# Tuning a nanobody against a UPF0235 protein

The target is the UPF0235 protein E6I44_11725 from a Chloroflexota bacterium, or possibly one domain of it.

Target sequence: MLALRRDGERVTFTIRVTSRAAANSVGGERDGALLVRVSAPPVEGKANRAVIVLLAEALGLPKSAVRVERGTTARTKRVSVPRDAEAALQRLTK

Starting nanobody: QVQLVESGGGLVQAGGSLRLSCAASGRTDSIHNMGWFRQAPGKEREFVAAILWIVGRTYYADSVKGRFTISRDNAKNTVYLQMNSLKPEDTAVYYCAASKNVPMGFRASDYDYWGQGTQVTVSS

Structure prediction before any mutation:
Amino acid sequence: MLALRRDGERVTFTIRVTSRAAANSVGGERDGALLVRVSAPPVEGKANRAVIVLLAEALGLPKSAVRVERGTTARTKRVSVPRDAEAALQRLTK
Amino acid sequence: QVQLVESGGGLVQAGGSLRLSCAASGRTDSIHNMGWFRQAPGKEREFVAAILWIVGRTYYADSVKGRFTISRDNAKNTVYLQMNSLKPEDTAVYYCAASKNVPMGFRASDYDYWGQGTQVTVSS
Repeated sequence: MLALRRDGERVTFTIRVTSRAAANSVGGERDGALLVRVSAPPVEGKANRAVIVLLAEALGLPKSAVRVERGTTARTKRVSVPRDAEAALQRLTK
Repeated sequence: QVQLVESGGGLVQAGGSLRLSCAASGRTDSIHNMGWFRQAPGKEREFVAAILWIVGRTYYADSVKGRFTISRDNAKNTVYLQMNSLKPEDTAVYYCAASKNVPMGFRASDYDYWGQGTQVTVSS
């Protein structure tokens, strides 16, 4: 089950990032975190940009609506999106 | 664990239309992306169209933009491919595909489940 925190107009959740993957993708859940795979190396900035683009695409959001809040250099990151994307977010964890 | 069944293929004259359907059954709550690929004899399987299941965003190969429309019926776990202004070059076996993930790039290797295919033949 995805661990969510609802903060006003946004929801915050945890992602687990696998870097240097064969391709970028998102889907599934492990230990309360959404699973994200990126081909980018685990260098700050590159992995975060790939995560933002991927989640924006998967959730039907503009890139500016997806924020990496904490863990910018870590494999486990805190991310926020607008609250009305919560249902789509929960579906991705299936 | 997911079964995909295509229907709606057939023979049609150039300029005509066909509508393909793909019904998903089994553990469909894990599917986030459904799409269509096609394979002509002697060629690689190529991407045609995809729809993100949850948000409904659609994607098309350049060769079919403006002529083909992918859509979905969530209640029936079914995607459709409306193919208009068909050309002989559209002749192929059309495959429905589904993925547990939302990939970038829509490559055949990104899809986990495949249908058996339905033949579309466009005559001159």

The site spans a loop and strand at target residues 22–27, a neighbouring strand, and helices around target E57 and R91. Numbering is sequential along each chain, not by an antibody scheme, and residues belong to the nanobody unless marked as the target's. Every structure and outcome here is computed, and nothing has been measured.

Each mutant is compared with the working design, the best so far, and replaces it only by ranking better.

## V55L/M104K

V55 in CDR2 rests against target L59 and G60. M104 in CDR3 lies against target N24, L54 and E57, with a backbone hydrogen bond to the first. How do leucine and lysine fare here?

Result: The mutant ranks far worse and cannot be placed reliably. Extra bulk or a charge in a partly hydrophobic spot could be responsible.

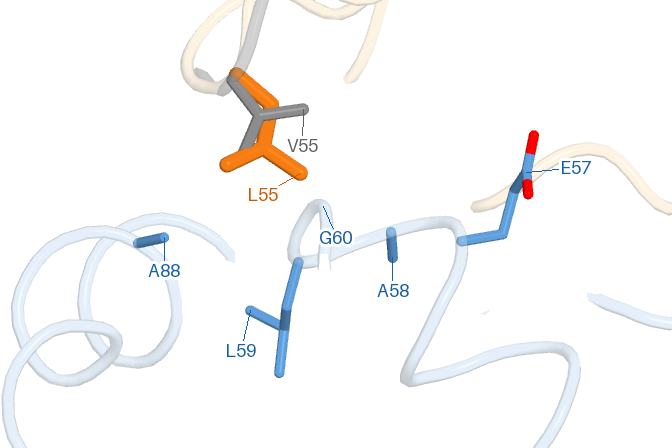
V55L superimposed on the earlier pose near target L59 and G60, with the old side chain gray, the new one orange and target residues blue. Throughout, dashed lines are the polar contacts of just the one model drawn; only those that persist from model to model count as bonds in the text.

## K100W

K100 in CDR3 only grazes target G27. What does a large aromatic ring do there?

Result: Predicted binding is weaker, and the pose is uncertain. Tryptophan may be too bulky for this edge of the site.

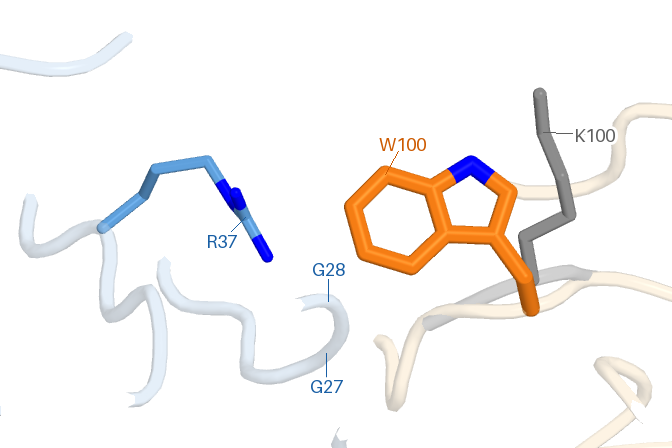
K100W overlaid on the earlier pose, beside target G27, G28 and R37.

## N101R

N101 in CDR3 contacts target V26 and hydrogen-bonds to target R37. How does arginine compare?

Result: The substitution is predicted to be beneficial and is kept. R101 lies along target S25–G27, hydrogen-bonding to S25 and to the backbone of target S25, G27 and L35. Its long reach and multiple donors probably outweigh the like charge of nearby target R37.

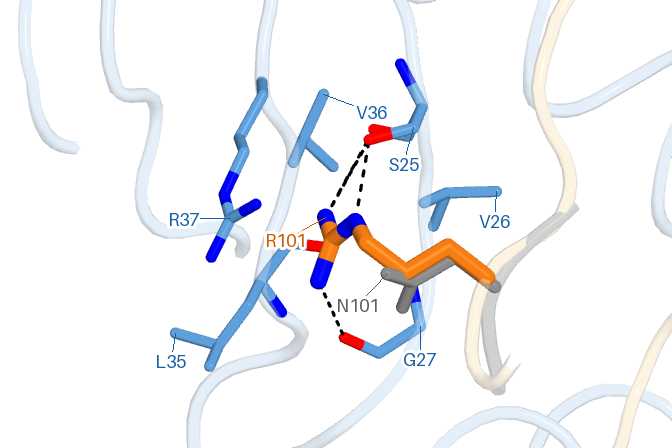
N101R with target S25–G27 and L35–R37.

## V55A/P103Y

V55 sits against target L59 and G60, while P103 in CDR3 brushes target N24 and S25. What follows from shrinking one and enlarging the other?

Result: Predicted binding is much stronger, and both carry forward. A55 only skims the target, Y103 lies against target A23 and S25, and L52 and M104 reach target E57. CDR2 may settle closer, or tyrosine may add useful surface; neither is tested alone.

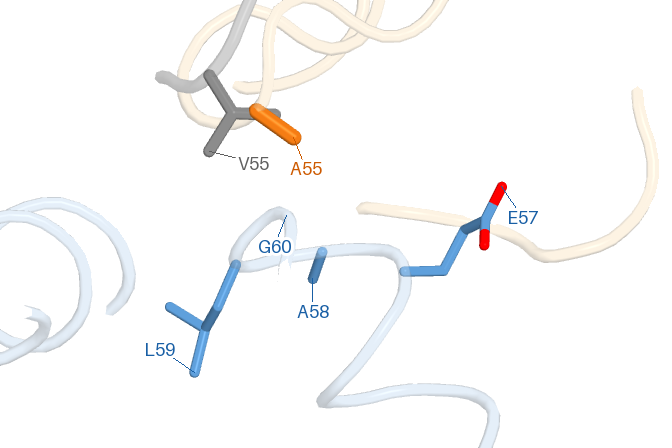
V55A beside target E57–G60.

## I54A/S109R

I54 in CDR2 nestles among target A88, R91 and L92, while S109 in CDR3 makes no lasting contact. Which way do alanine and arginine move the design?

Result: It ranks worse. A54 retains only target A88, and R109 finds no partner. Despite new contacts from neighbours, lost hydrophobic packing is the likely cost.

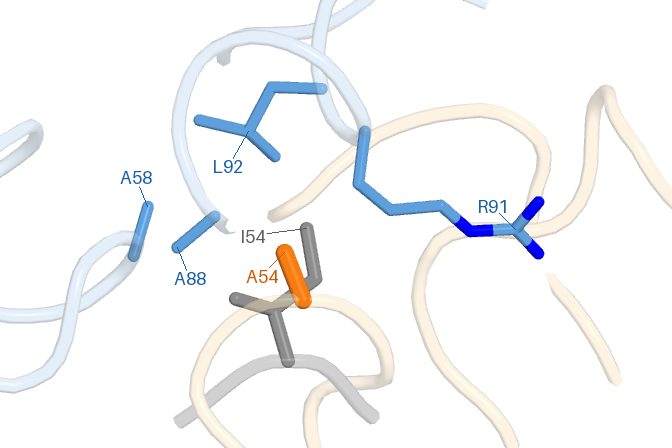
I54A with target A88, R91 and L92.

## L52I/G105D/S109R/D110F

L52 in CDR2 touches target E57. In CDR3, G105 and S109 have no regular partners, and D110 grazes target A23. What do these substitutions do together?

Result: The mutant ranks better and becomes the working design. I52 meets target A58, and F110 covers target A22 and A23, which D105 and R109 merely brush. M104 loses its hold on target N24 and L54. A ring plausibly suits the alanines better than a carboxylate, though the credit cannot be divided.

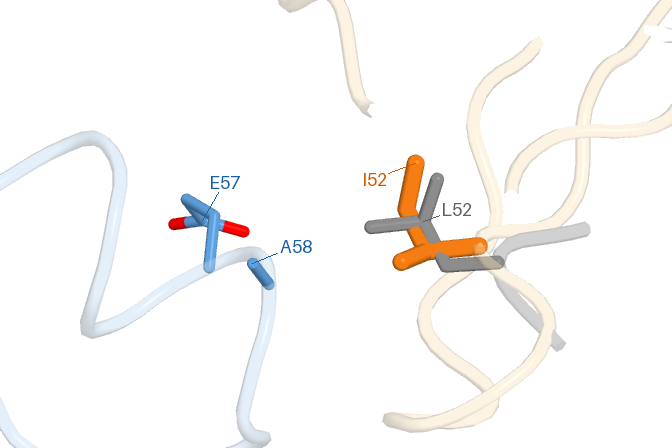
L52I beside target E57 and A58.

## H32Q/I52N/R57N/Y103H

H32 in CDR1 hydrogen-bonds to the backbone of target L92 and K94, and R57 in CDR2 forms a salt bridge with target E57. I52 contacts target A58, and Y103 target A23 and S25. How does this polar set compare?

Result: Predicted binding is far weaker, with no dependable pose. Disturbing all three CDRs, salt bridge included, probably removes too much support.

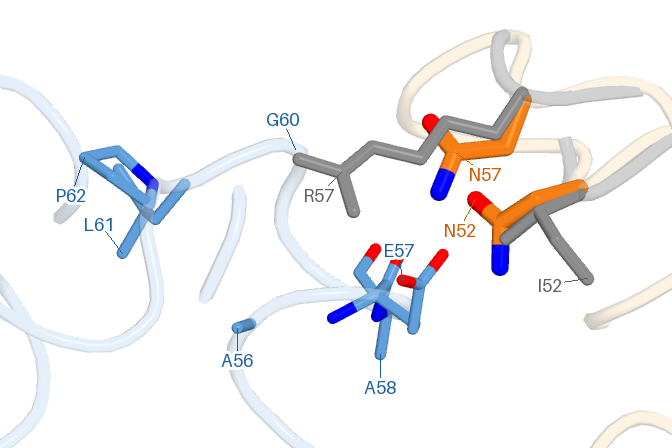
R57N and I52N overlaid on the earlier pose, near target E57 and A58.

## N33Q/Y103V

N33 in CDR1 has no consistent target contact, and Y103 leans on target A23 and S25. What happens with glutamine and valine?

Result: The pair is predicted to be beneficial and is adopted. Q33 stays out of contact, V103 keeps target S25, and M104 regains its backbone bond to target N24. Valine may favour a strand-like backbone, although glutamine could contribute indirectly.

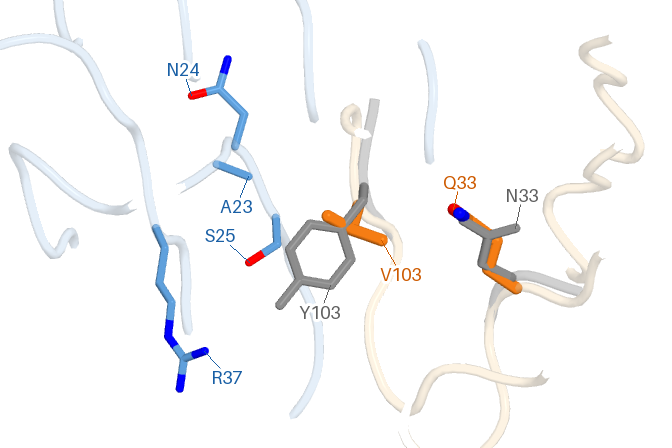
Y103V and N33Q, with target A23–S25 and R37.

## R107I

R107 in CDR3 lightly touches target A22. Does a hydrophobic replacement matter?

Result: The substitution is predicted to be neutral and is not kept. I107 makes no stable contact, and D105 slips off target A23, suggesting that this fringe contributes little.

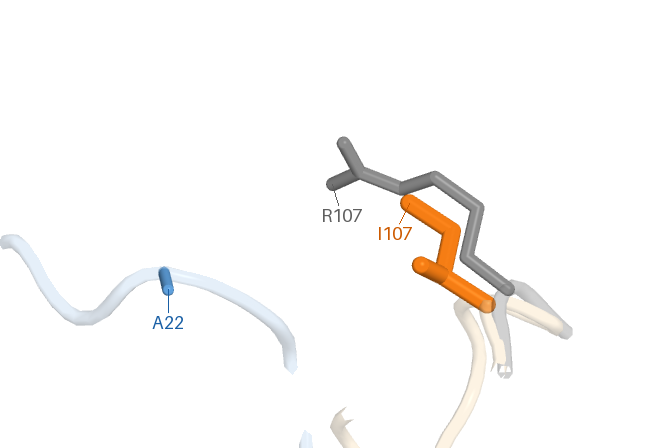
R107I near target A22.

## V102E/D105M

V102 in CDR3 pairs backbone to backbone with target V26 and touches target A58. D105 rests on target A23. What if the acid moves to 102 and methionine takes its place?

Result: The mutant ranks far worse, and its placement is unreliable. Burying glutamate in a hydrophobic spot is a likely cause, though D105M may contribute.

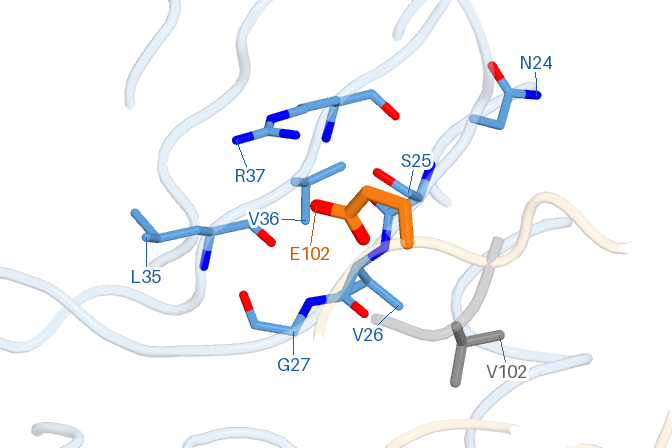
V102E superimposed on the earlier pose, beside target N24–G27.

## R57K/F110Y

Besides its salt bridge, R57 touches target G60 and hydrogen-bonds to the backbone of target L61. F110 covers target A22 and A23. How do close chemical relatives perform?

Result: Predicted binding is essentially unchanged, so the working design stays. K57 keeps the bridge to target E57 but loses the other contacts, and Y110 retains target A23. A positive charge and a ring appear to suffice.

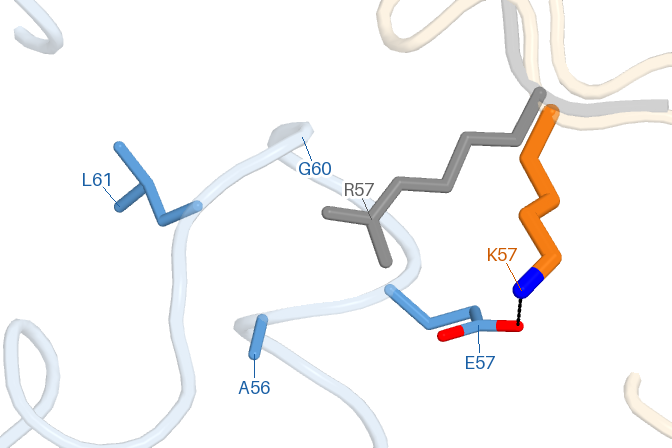
R57K with target E57, G60 and L61.

## I54R/F110V

I54 packs among target A88, R91 and L92, and F110 against target A22 and A23. What do arginine and valine make of these patches?

Result: Predicted binding is much weaker. R54 touches only the like-charged target R91, V110 loses contact, and D29 in CDR1 drops its backbone bond to target R91. Repulsion and lost packing probably combine.

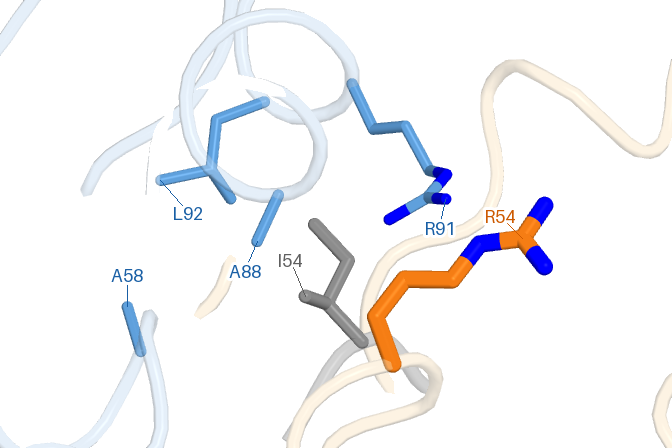
I54R with target A88, R91 and L92.

## W53L/R57K

W53 in CDR2 skims target R91, and R57 pairs with target E57. What is the effect of leucine and lysine?

Result: The mutant ranks about level and is set aside. L53 leaves the target and D29 loses its bond, but K57 preserves the salt bridge. The tryptophan seems dispensable.

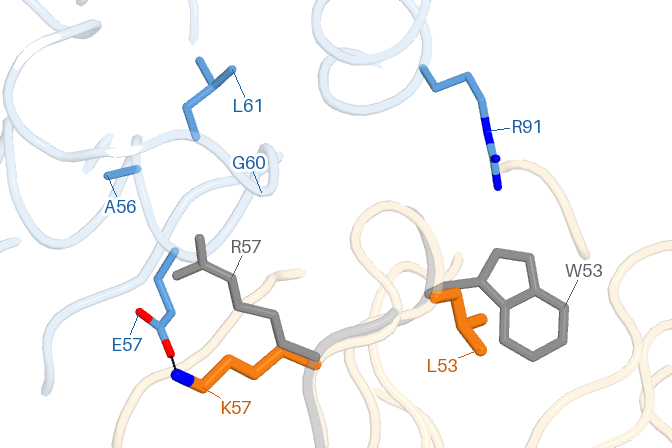
R57K and W53L, with target E57 and R91.

## I52Y/A55K

I52 contacts target E57 and A58, while A55 just brushes target E57–G60. How do larger side chains fare?

Result: They are predicted to be deleterious. Y52 keeps only target E57, K55 reaches target L59 and G60, and R57 loses target G60 and L61. The added bulk may displace CDR2.

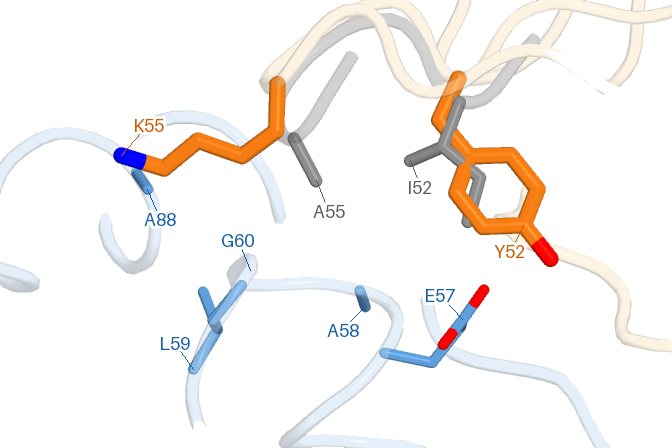
A55K and I52Y beside target E57–G60.

## D29R/I31S/I54L/F110L

In CDR1, D29 makes a backbone hydrogen bond to target R91, which I31 grazes. I54 meets target A88, R91 and L92, and F110 target A22 and A23. What does this combination do?

Result: It ranks worse. R29 loses the bond, S31 loses contact, L54 misses target A88, and L110 only brushes target A23. These small losses probably accumulate, despite a new bond from R107 to target A22.

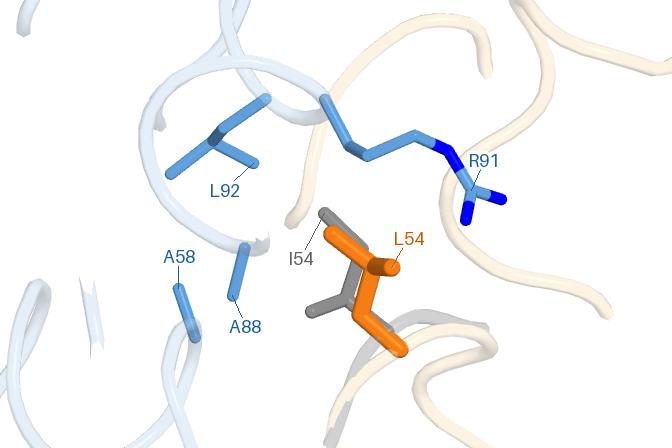
I54L with target A88, R91 and L92.

## I31T/V102L/D105L/F110Y

I31 grazes target R91, V102 meets target V26 and A58, D105 touches target A23, and F110 covers target A22 and A23. Where do these substitutions lead?

Result: Predicted binding is far weaker. T31, L102 and L105 keep their predecessors' contacts, while Y110 loosens, and D29 and R57 lose hydrogen bonds. These shifts do not clearly explain so large a drop.

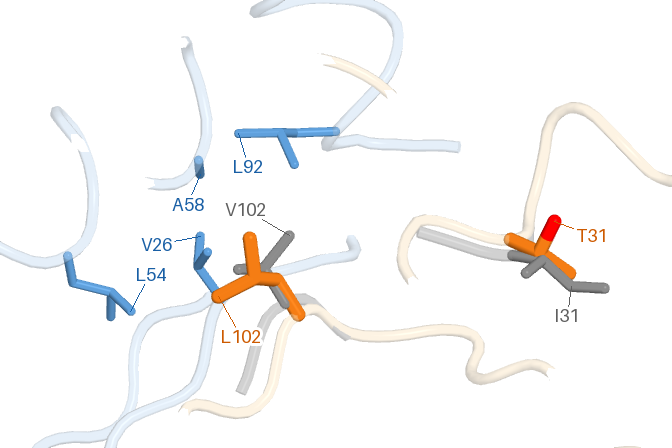
V102L and I31T, with target V26, A58 and L92.

## D29F/I54V/R101K/V102T

D29 bonds to target R91, and I54 packs beside it. R101 holds target S25, G27 and L35, and V102 pairs with target V26. How does the design respond?

Result: The mutant ranks worse. F29 and T102 keep their backbone bonds, but V54 loses target L92. K101 forms none of arginine's hydrogen bonds yet remains near target R37, suggesting that charge alone is insufficient.

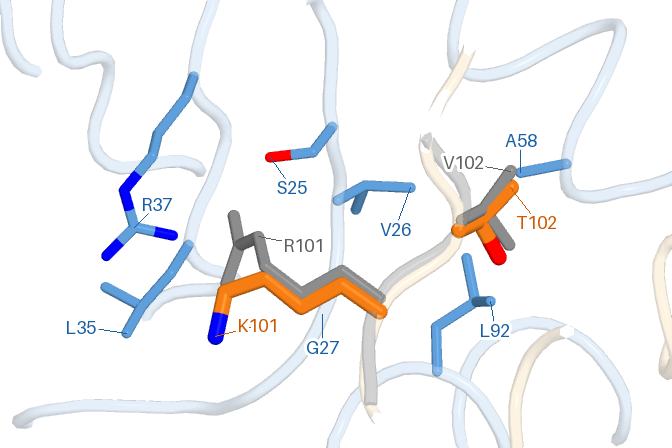
R101K and V102T, with target S25–G27, L35 and R37.

## R101I/F110M

R101 hydrogen-bonds along the target's strands, and F110 lies over target A22 and A23. What do isoleucine and methionine offer?

Result: Predicted binding is weaker. I101 still lies along target S25–G27 but without the hydrogen bonds, and M110 only skims target A23. Either loss could explain the decline.

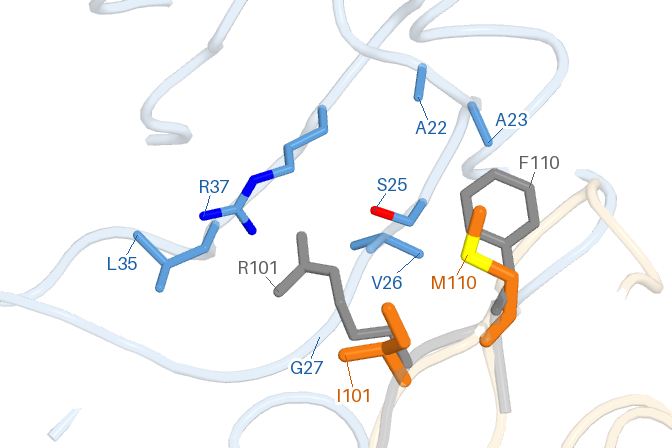
R101I and F110M, with target A22, A23 and S25–G27.

## I52V/R57Y/V102L/M104L

I52, R57 and M104 all touch target E57, while V102 meets target V26 and A58. How does this uncharged set compare?

Result: It is predicted to be deleterious. L102 and L104 keep their backbone bonds, with L104 shifting to target L54. V52 loosens and Y57 cannot form the salt bridge, which probably weakens the grip around target E57.

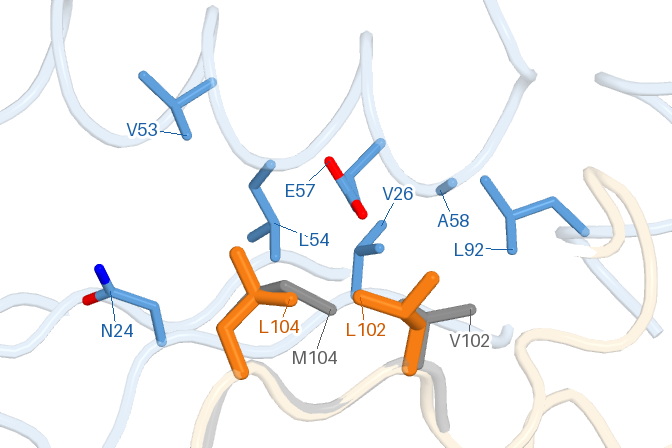
V102L and M104L, with target N24, V26, L54 and A58.

## The best design

The working design reached with N33Q/Y103V is the best overall. It carries N33Q/L52I/V55A/N101R/P103V/G105D/S109R/D110F, ranks far better than the start and has a confidently predicted interface.

Final nanobody: QVQLVESGGGLVQAGGSLRLSCAASGRTDSIHQMGWFRQAPGKEREFVAAIIWIAGRTYYADSVKGRFTISRDNAKNTVYLQMNSLKPEDTAVYYCAASKRVVMDFRARFYDYWGQGTQVTVSS

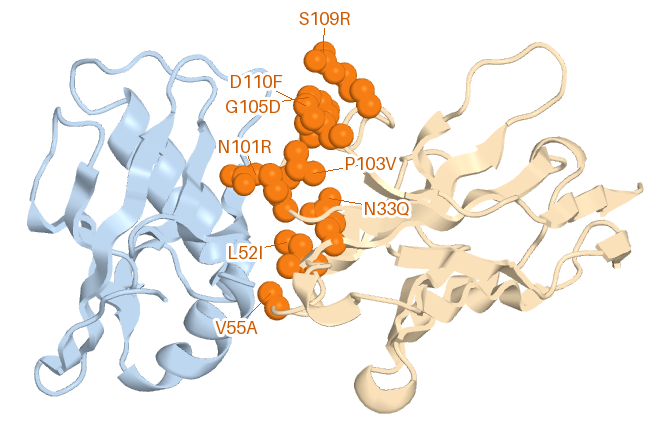
The final complex, with the target pale blue, the nanobody pale orange and side chains that differ from the start as orange spheres.

## What this target wants

The predictions favor a CDR3 whose backbone pairs with target V26 and N24 through V102 and M104, with a compact valine between them. Arginine at 101, hydrogen-bonding to the target's strands, is the only gain shown by a lone substitution. An aromatic ring at 110 appears to suit target A22 and A23.

In CDR2, they favor arginine or lysine at 57 for target E57, isoleucine at 52 and 54 for hydrophobic packing, and a small residue at 55. Y59 hydrogen-bonds to target E57 and H32 to the backbone of target L92 and K94, though neither is tested alone.

The predictions disfavor tryptophan at 100. With less certainty, since these come in combinations, they also disfavor charges at 54, 102 or 104, leucine at 102, bulk at 52 or 55, non-aromatic residues at 110, and losing the salt bridge to target E57.